Designing an antibody against the molybdopterin synthase sulfur carrier subunit

The target is the molybdopterin synthase sulfur carrier subunit from Gammaproteobacteria: MIKVLFFGRLGDIAGAEERKVSVPEQVRTVDDLRQLLGEDGEALAKALNEPQVMVAVNQDLVEWDHVFEDEDEVAFLPPVTGG

The starting antibody Fv, numbered sequentially along each chain: VH: EVQLVESGGGLVQPGGSLRLSCAASGYTFSDSQLHWVRQAPGKGLEWIGGIDLIYKVRIFSPKFKGRFTISADTSKNTAYLQMNSLRAEDTAVYYCARVYVETMDFYWGQGTLVTVSS VL: DIQMTQSPSSLSASVGDRVTITCRASSSDEDADHHWYQQKPGKAPKLLIYSDDNLDSGVPSRFSGSRSGTDFTLTISSLQPEDFATYYCQQYDYGWTFGQGTKVEIK

Modelled complex:
Amino acid sequence: MIKVLFFGRLGDIAGAEERKVSVPEQVRTVDDLRQLLGEDGEALAKALNEPQVMVAVNQDLVEWDHVFEDEDEVAFLPPVTGG
Amino acid sequence: EVQLVESGGGLVQPGGSLRLSCAASGYTFSDSQLHWVRQAPGKGLEWIGGIDLIYKVRIFSPKFKGRFTISADTSKNTAYLQMNSLRAEDTAVYYCARVYVETMDFYWGQGTLVTVSS
Amino acid sequence: DIQMTQSPSSLSASVGDRVTITCRASSSDEDADHHWYQQKPGKAPKLLIYSDDNLDSGVPSRFSGSRSGTDFTLTISSLQPEDFATYYCQQYDYGWTFGQGTKVEIK
């Protein structure tokens, strides 16, 4: 089991700010997790794949190829707004 | 009035460790980002990393990952830069900078000098 | 891995001259903001331009910024003695990348 957090508007789109997710063995990277979560619907898939969306594991920002472990906290952050 | 005061700089031997503090006042500490930037004598600005206090997420330049860590204590309105395994090339003025993303308000401290020398 | 390449590295100009400093990002990122800073010897950097072309509060109108694709330009329309400084561009995102700086010397 892992904990997934959706920050900002991503939480509105996901319908929750937090989920506990049981992941298949083939889901190893945070990019794999993003694709898995996107299977819930087109709106979430589109939002998680927007440029500048970032991912953190246990409060550290990581690259999309980062391999997460069981009991990790994975957070998706919306783009930093410029102006 | 927003103020950022860096402290904890000084002379340290190679291989040593040092913790810098950035004491913040005049704004809501937890609604902003706080970043560390250094400048070696006569050189340009170099970003070290930061912490987003809204989302409680740390971001590091790949160059510094592993040797330096960033933390914050919201009860003291203070951010920290822990520096380990210091080298002569880490000699620089270290700045902290606050960013309020909604208005792009940037504030810089005046810096603290770290000298790594035998 | 964004790199910001600033040019020129240094320049000398007379009071009243128009000065242009260019910064080029190594890849196109249409959503990233770009900022310009002025730094005088012994002082912290001071924000001049934020989000490509917005003047920060209290910055004289002789300073302007513009963007064309991955090229970012700071212009000083009529150089003044107090504009002697080093200027830095920055790509702002969750991570920060600075250009190497442009030193402006007054003749």
């Amino acid at each position: 089991m892992i904990k997934v957090l959706f920050f900002g508007r991503l939480g509105d789109i996901a319908g929750a700010e937090e989920r506990k997710v049981s992941v298949p063995e083939q889901v190893r990277t945070v990019d794999d997790l993003r694709q898995l979560l996107g299977e819930d619907g087109e709106a979430l898939a589109k939002a998680l794949n927007e440029p500048q969306v970032m991912v953190a594991v246990n409060q550290d920002l990581v690259e999309w190829d980062h391999v997460f472990e069981d009991e990790d906290e994975v957070a998706f952050l919306p783009p930093v707004t410029g102006g | 009035e927003v103020q950022l005061v860096e402290s904890g700089g000084g002379l340290v031997q190679p291989g040593g460790s040092l913790r810098l503090s950035c004491a913040a006042s005049g704004y809501t500490f937890s609604d902003s980002q706080l970043h560390w930037v250094r400048q070696a004598p006569g050189k340009g600005l170099e970003w070290i990393g930061g912490i987003d206090l809204i989302y409680k997420v740390r971001i590091f330049s790949p160059k510094f990952k592993g040797r330096f860590t960033i933390s914050a204590d919201t009860s003291k309105n203070t951010a920290y830069l822990q520096m380990n395994s210091l080298r002569a090339e880490d000699t620089a003025v270290y700045y902290c900078a606050r960013v309020y993303v909604e208005t792009m308000d940037f504030y810089w401290g005046q810096g603290t000098l770290v000298t790594v020398s035998s | 891995d964004i790199q910001m390449t600033q040019s020129p590295s240094s320049l000398s100009a007379s009071v009243g001259d128009r000065v242009t400093i260019t910064c080029r990002a190594s890849s196109s990122d249409e959503d990233a903001d770009h900022h310009w800073y002025q730094q005088k010897p012994g002082k912290a950097p001071k924000l001049l331009i934020y989000s490509d072309d917005n003047l920060d509060s209290g910055v004289p109108s002789r300073f302007s910024g513009s963007r064309s694709g991955t090229d970012f330009t700071l212009t000083i329309s009529s150089l003044q003695p107090e504009d002697f400084a080093t200027y830095y561009c920055q790509q702002y995102d969750y991570g920060w990348t600075f250009g190497q700086g442009t030193k402006v010397e007054i003749k």

All structures and binding changes here are computed predictions, not measurements.

Round 1. What happens when heavy Tyr55 goes to Leu, heavy Ile59 to Phe and light Asp29 to Ala?

Prediction: The variant ranks worse than the start. In heavy CDR2, Tyr55 lies against target Phe7, Leu77 and Pro78, while the smaller Leu reaches only Phe7. Heavy Phe59 keeps the contact with target Leu61, but Ala29 in light CDR1 loses the hydrogen bond to target Gln52. Either loss could matter.

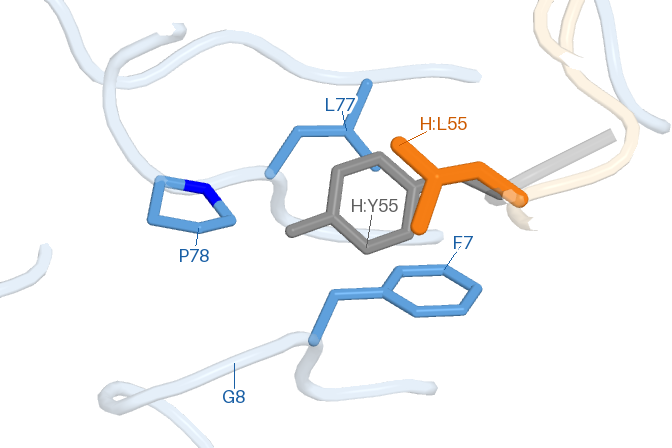
Heavy Tyr55 to Leu near target Phe7, Leu77 and Pro78, with the old side chain gray, the new one orange and the target blue. Dashes in these pictures mark polar contacts in a single prediction; only those that persist from model to model count as bonds in the text.

Round 2. How does the antibody fare with heavy Tyr55 to Thr and heavy Arg58 to Asn?

Prediction: It ranks far worse, with no reliable placement on the target. Arg58, also in CDR2, forms a salt bridge with target Asp60 and hydrogen bonds to the backbone of target Asn58, Gln59 and Leu61. Asn lacks its charge and Thr lacks the ring of Tyr55, so both are suspects.

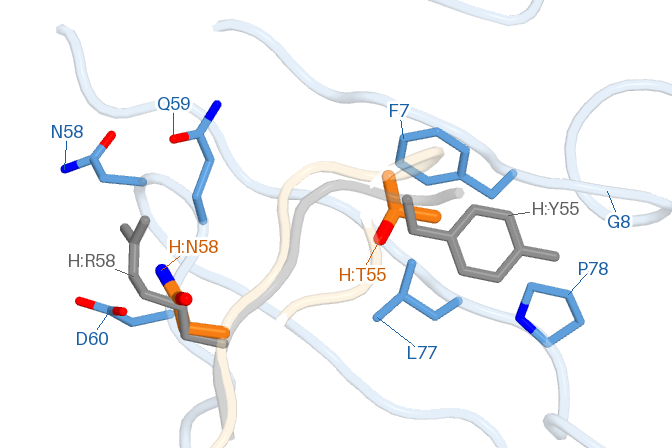
Heavy Arg58 to Asn and Tyr55 to Thr near target Phe7, Asp60 and Pro78.

Round 3. What does heavy Arg58 to Ser do alone?

Prediction: Binding is predicted to be far worse, and the modelled complex is uncertain. Ser can hydrogen bond, but is probably too short, and lacks the charge, to replace Arg opposite target Asp60.

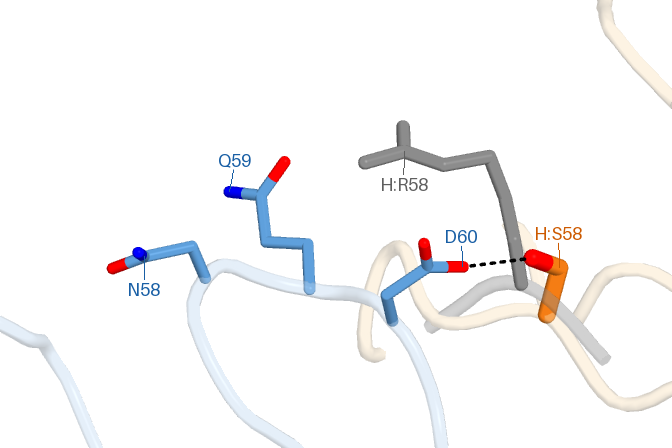
Heavy Arg58 to Ser near target Asn58, Gln59 and Asp60.

Round 4. What about light Asp29 to Thr with light Tyr92 to Trp?

Prediction: This pair ranks worse. Thr29 gives up the hydrogen bond to target Gln52, and Trp92 in CDR3 no longer rests on target Val80. Nearby light Tyr94 also loses its hydrogen bond to the backbone of target Pro78, perhaps because the larger ring shifts the loop.

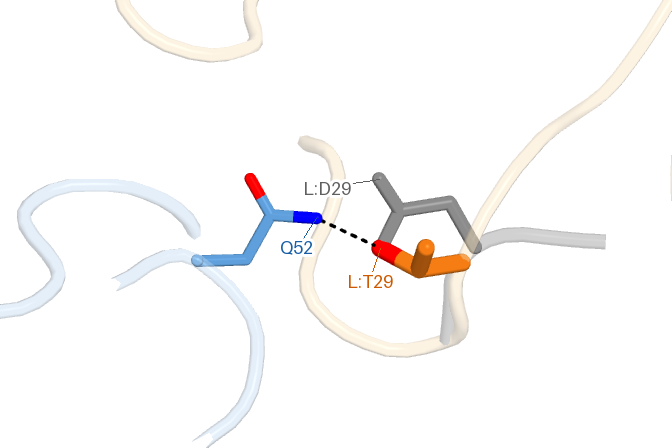
Light Asp29 to Thr near target Gln52.

Round 5. How does heavy Arg58 to Leu compare?

Prediction: It ranks far worse, and no dependable binding arrangement emerges. Leu offers hydrophobic bulk but cannot pair with target Asp60. Together with Ser, this suggests that the site favors a long, positively charged side chain.

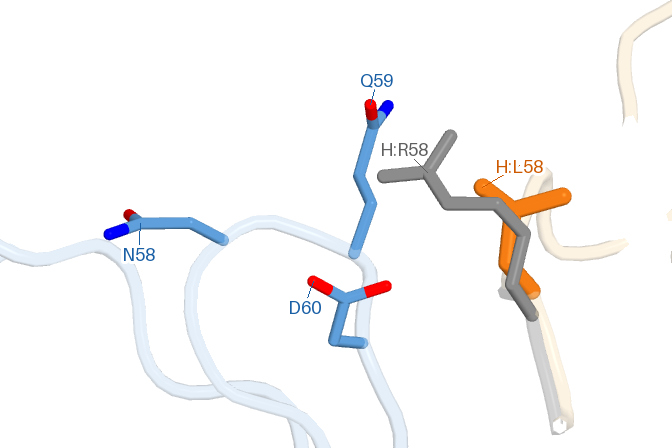
Heavy Arg58 to Leu near target Asn58, Gln59 and Asp60.

Round 6. What follows from heavy Leu34 to Ile, heavy Lys56 to Gly and light Asp31 to Tyr?

Prediction: The variant is predicted to bind better and becomes the current lead. In light CDR1, Asp31 touches only target Gln52, whereas Tyr also covers target Pro51 and hydrogen bonds to Gln52 through its own backbone. Aromatic rings often sit well against proline. Heavy position 34 stays off the target and heavy position 56 still grazes target Gln59, so Tyr31 is a plausible but unproven cause.

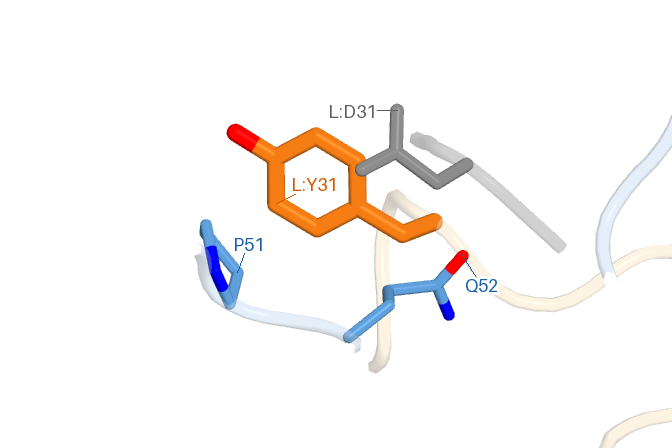
Light Asp31 to Tyr near target Pro51 and Gln52.

Round 7. What is the effect of light Asp33 to Phe?

Prediction: The ranking hardly moves, and the current lead stays. This CDR1 Asp only brushes target Thr81, while Phe lies against both Thr81 and Gly82 in the target's tail. Extra contact there seems to add little.

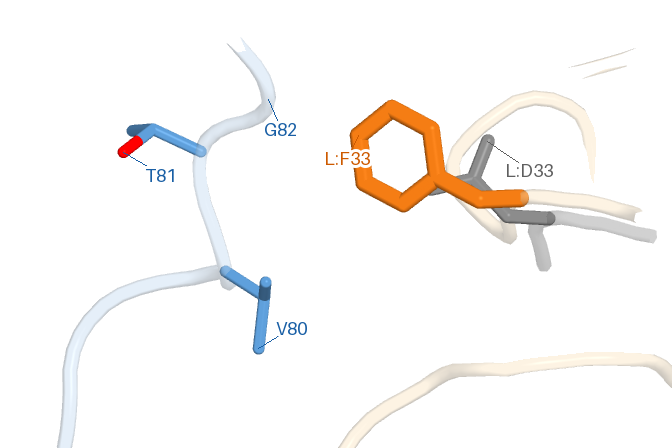
Light Asp33 to Phe near target Val80, Thr81 and Gly82.

Round 8. How do light Tyr31 to Trp and light Tyr94 to Leu perform together?

Prediction: They rank worse than the current lead. Trp31 keeps touching target Gln52 but loses that hydrogen bond and the contact with target Pro51. In CDR3, Tyr94 spans target Met54, Leu61, Leu77 and Val80 and bonds to the Pro78 backbone. Leu, smaller and without a hydroxyl, retains only Met54. Both mutations thin the interface.

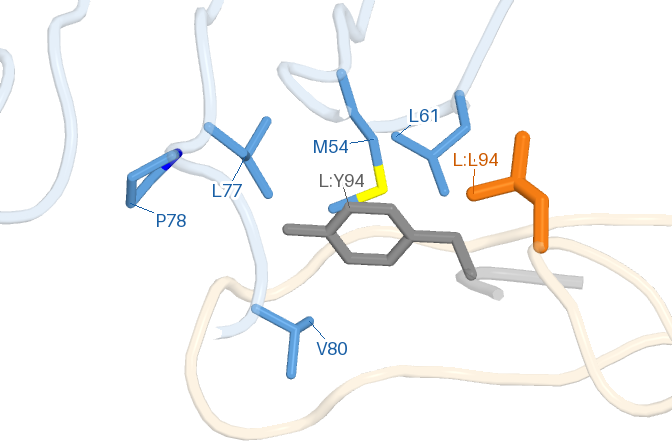
Light Tyr94 to Leu near target Met54, Leu61, Leu77, Pro78 and Val80.

Round 9. What comes of heavy Gln33 to Val with heavy Tyr55 to Leu?

Prediction: The design ranks far worse and cannot be placed with confidence. Gln33 in CDR1 only skims target Val80, so losing the Tyr55 ring from target Phe7, Leu77 and Pro78 is the more obvious explanation, though Val33 may contribute.

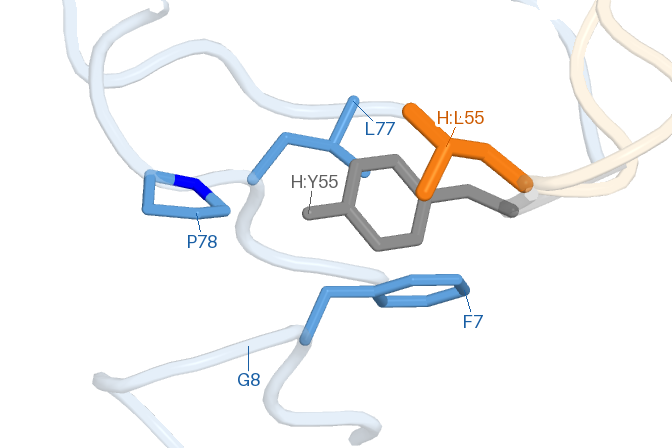
Heavy Tyr55 to Leu near target Phe7, Leu77 and Pro78.

Round 10. Where does light Tyr92 to Phe leave the design?

Prediction: It is predicted to bind far better and takes over as the current lead. Tyr92 has only a glancing contact with target Val80 at this stage, while Phe settles against it. Removing the hydroxyl probably suits this nonpolar neighbor, without the bulk of Trp. Elsewhere, heavy Arg58 regains its hydrogen bond to the target Asn58 backbone, and light Tyr94 leaves target Leu61.

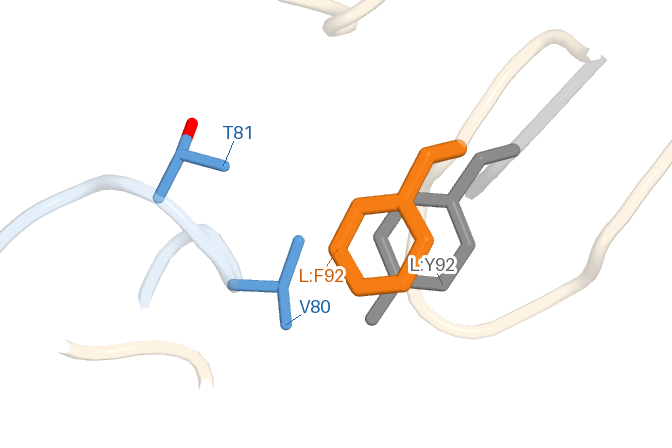
Light Tyr92 to Phe near target Val80 and Thr81.

Round 11. What if light Tyr31 goes to Arg and light Tyr94 to Thr?

Prediction: The result ranks far worse, with no trustworthy model of the complex. The mutations remove the rings covering target Pro51 and the Met54, Leu77 and Val80 patch. Charged Arg and small Thr are likely poor substitutes, but their effects cannot be separated.

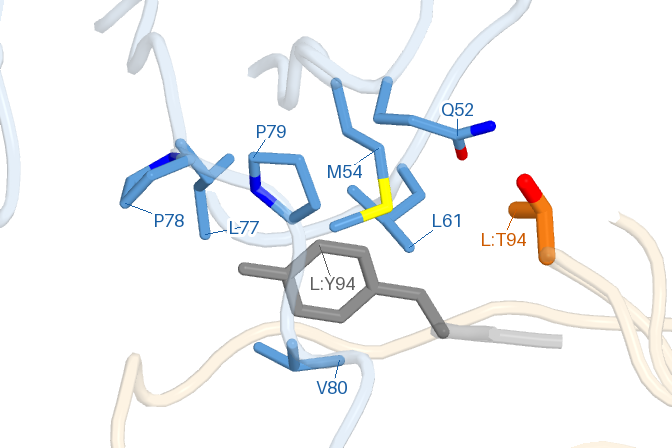
Light Tyr94 to Thr near target Met54, Leu77, Pro78 and Val80.

Round 12. How does light Tyr94 to Trp fare by itself?

Prediction: Far worse binding is predicted. Trp keeps Tyr's contacts, including the bond to the target Pro78 backbone, and adds target Leu61. Light Asp29 gains a hydrogen bond to target Gln52, while heavy Arg58 loses its bond to the target Asn58 backbone. These contacts do not readily explain so large a drop.

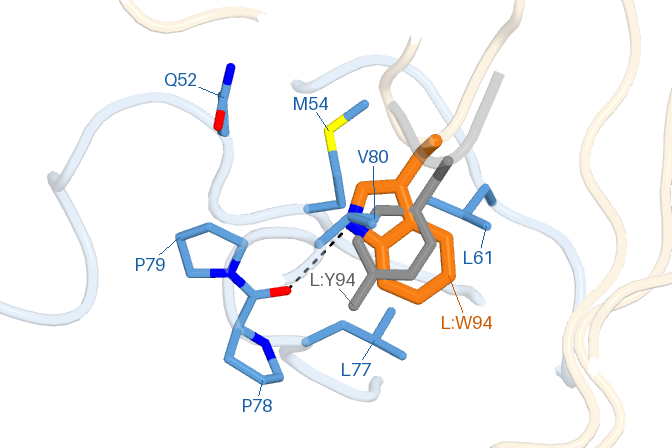
Light Tyr94 to Trp near target Met54, Leu61, Leu77, Pro78 and Val80.

Round 13. What do heavy Gln33 to His and light Gly95 to Leu bring?

Prediction: The pair ranks better, and both mutations join the current lead. His33 skims target Val80 just as Gln does. In light CDR3, Gly95 has no lasting contact, and Leu only just reaches target Leu61. Such faint contacts leave the gain unexplained.

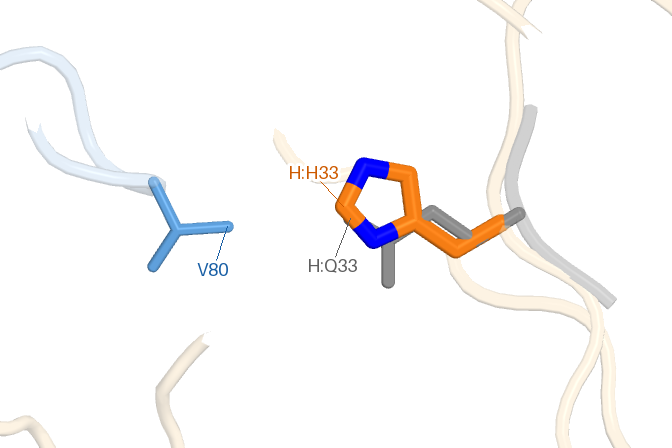
Heavy Gln33 to His near target Val80.

Round 14. What about heavy Ser30 to Thr with heavy Gly56 to Arg?

Prediction: The variant ranks about level with the current lead, which stays. Position 30 remains off the target. Position 56 now hydrogen bonds to target Gln59 through its own backbone, which Gly and Arg can both supply.

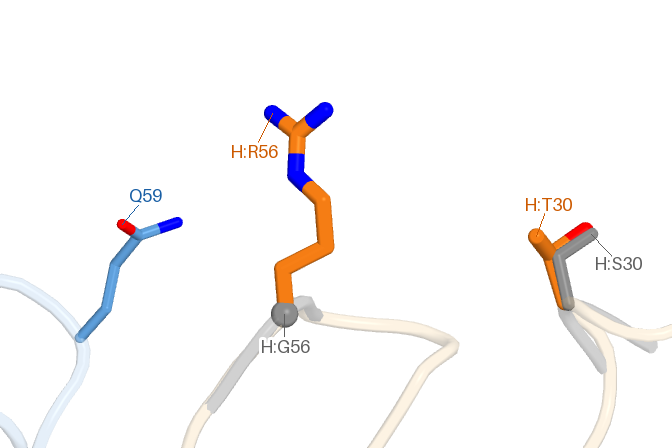
Heavy Gly56 to Arg and Ser30 to Thr, shown with target Gln59.

Round 15. What happens with heavy Tyr55 to Ile and heavy Val57 to Ile?

Prediction: This design is predicted to bind far worse. Ile55 holds target Phe7 but loses Pro78. Ile57 keeps Val's contacts with target Ala56, Leu61 and Leu77 and adds Gln59. Light Asp93 gains a bond to the target Val80 backbone, but light Tyr31 loses target Pro51 and its Gln52 hydrogen bond, and light Tyr94 loses target Met54. The whole antibody may be sitting differently.

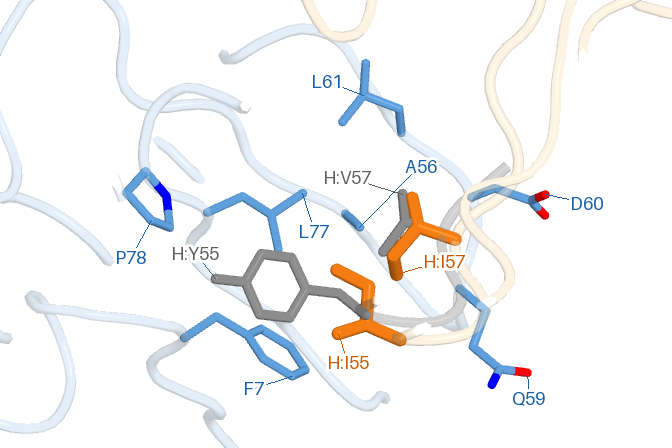
Heavy Val57 to Ile and Tyr55 to Ile near target Phe7, Ala56, Leu61, Leu77 and Pro78.

Round 16. How do heavy Arg58 to Lys and light Tyr94 to Lys compare?

Prediction: They rank far worse, leaving the binding arrangement uncertain. Lys58 keeps the charge but lacks Arg's broad hydrogen-bonding group. Lys94 brings a charge to the hydrophobic patch of target Met54, Leu77 and Val80. That could suffice to explain the drop, so Lys58 cannot be judged alone.

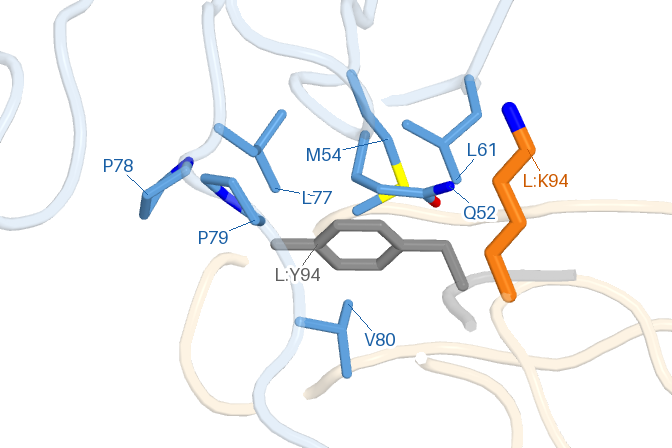
Light Tyr94 to Lys near target Met54, Leu77, Pro78 and Val80.

Round 17. What does heavy Gly56 to Pro do?

Prediction: It ranks worse. Pro touches target Gln59 but loses the backbone hydrogen bond, plausibly because it has no amide hydrogen and constrains the loop. Heavy Tyr55 leaves target Pro78 for Leu5, Gln59 and a hydrogen bond to Glu73, and heavy Val57 loses target Ala56.

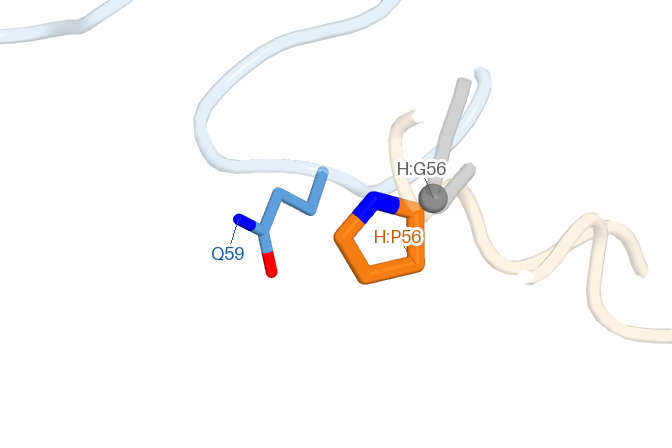
Heavy Gly56 to Pro near target Gln59.

The best design is the lead from round 13, predicted to bind far better than the start, with a confidently modelled interface. It carries heavy His33, Ile34 and Gly56 and light Tyr31, Phe92 and Leu95.

Its sequence: VH: EVQLVESGGGLVQPGGSLRLSCAASGYTFSDSHIHWVRQAPGKGLEWIGGIDLIYGVRIFSPKFKGRFTISADTSKNTAYLQMNSLRAEDTAVYYCARVYVETMDFYWGQGTLVTVSS VL: DIQMTQSPSSLSASVGDRVTITCRASSSDEYADHHWYQQKPGKAPKLLIYSDDNLDSGVPSRFSGSRSGTDFTLTISSLQPEDFATYYCQQFDYLWTFGQGTKVEIK

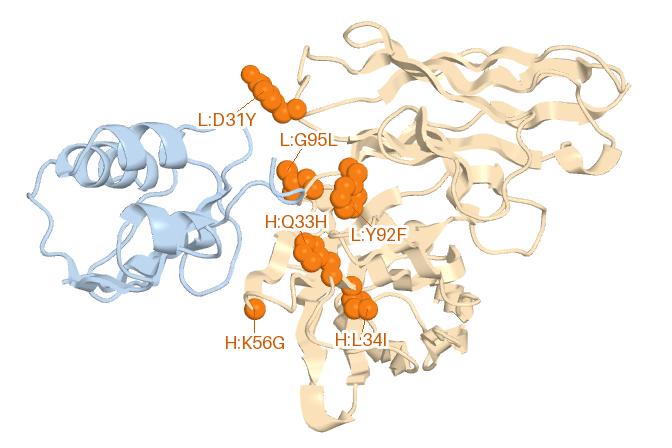
The final complex, with the target pale blue, the antibody pale orange and side chains that differ from the start as orange spheres.

For this target, the predictions favor a polar anchor beside a well-fitted hydrophobic surface. The anchor is heavy Arg58, paired with target Asp60 and the neighboring backbone. The surface includes light Tyr94 on target Met54, Leu77 and Val80, light Phe92 and heavy Val101 on Val80, and heavy Val57 and Ile59 around target Leu61. The predictions also favor Tyr at heavy 55, against target Phe7 and Pro78, and at light 31, against target Pro51 and Gln52, though neither position is changed alone.

They argue against short or uncharged residues at heavy 58, Pro at heavy 56, and either Trp or nonaromatic residues at light 94, where only Trp is tested alone. A close fit appears to count for more than added bulk.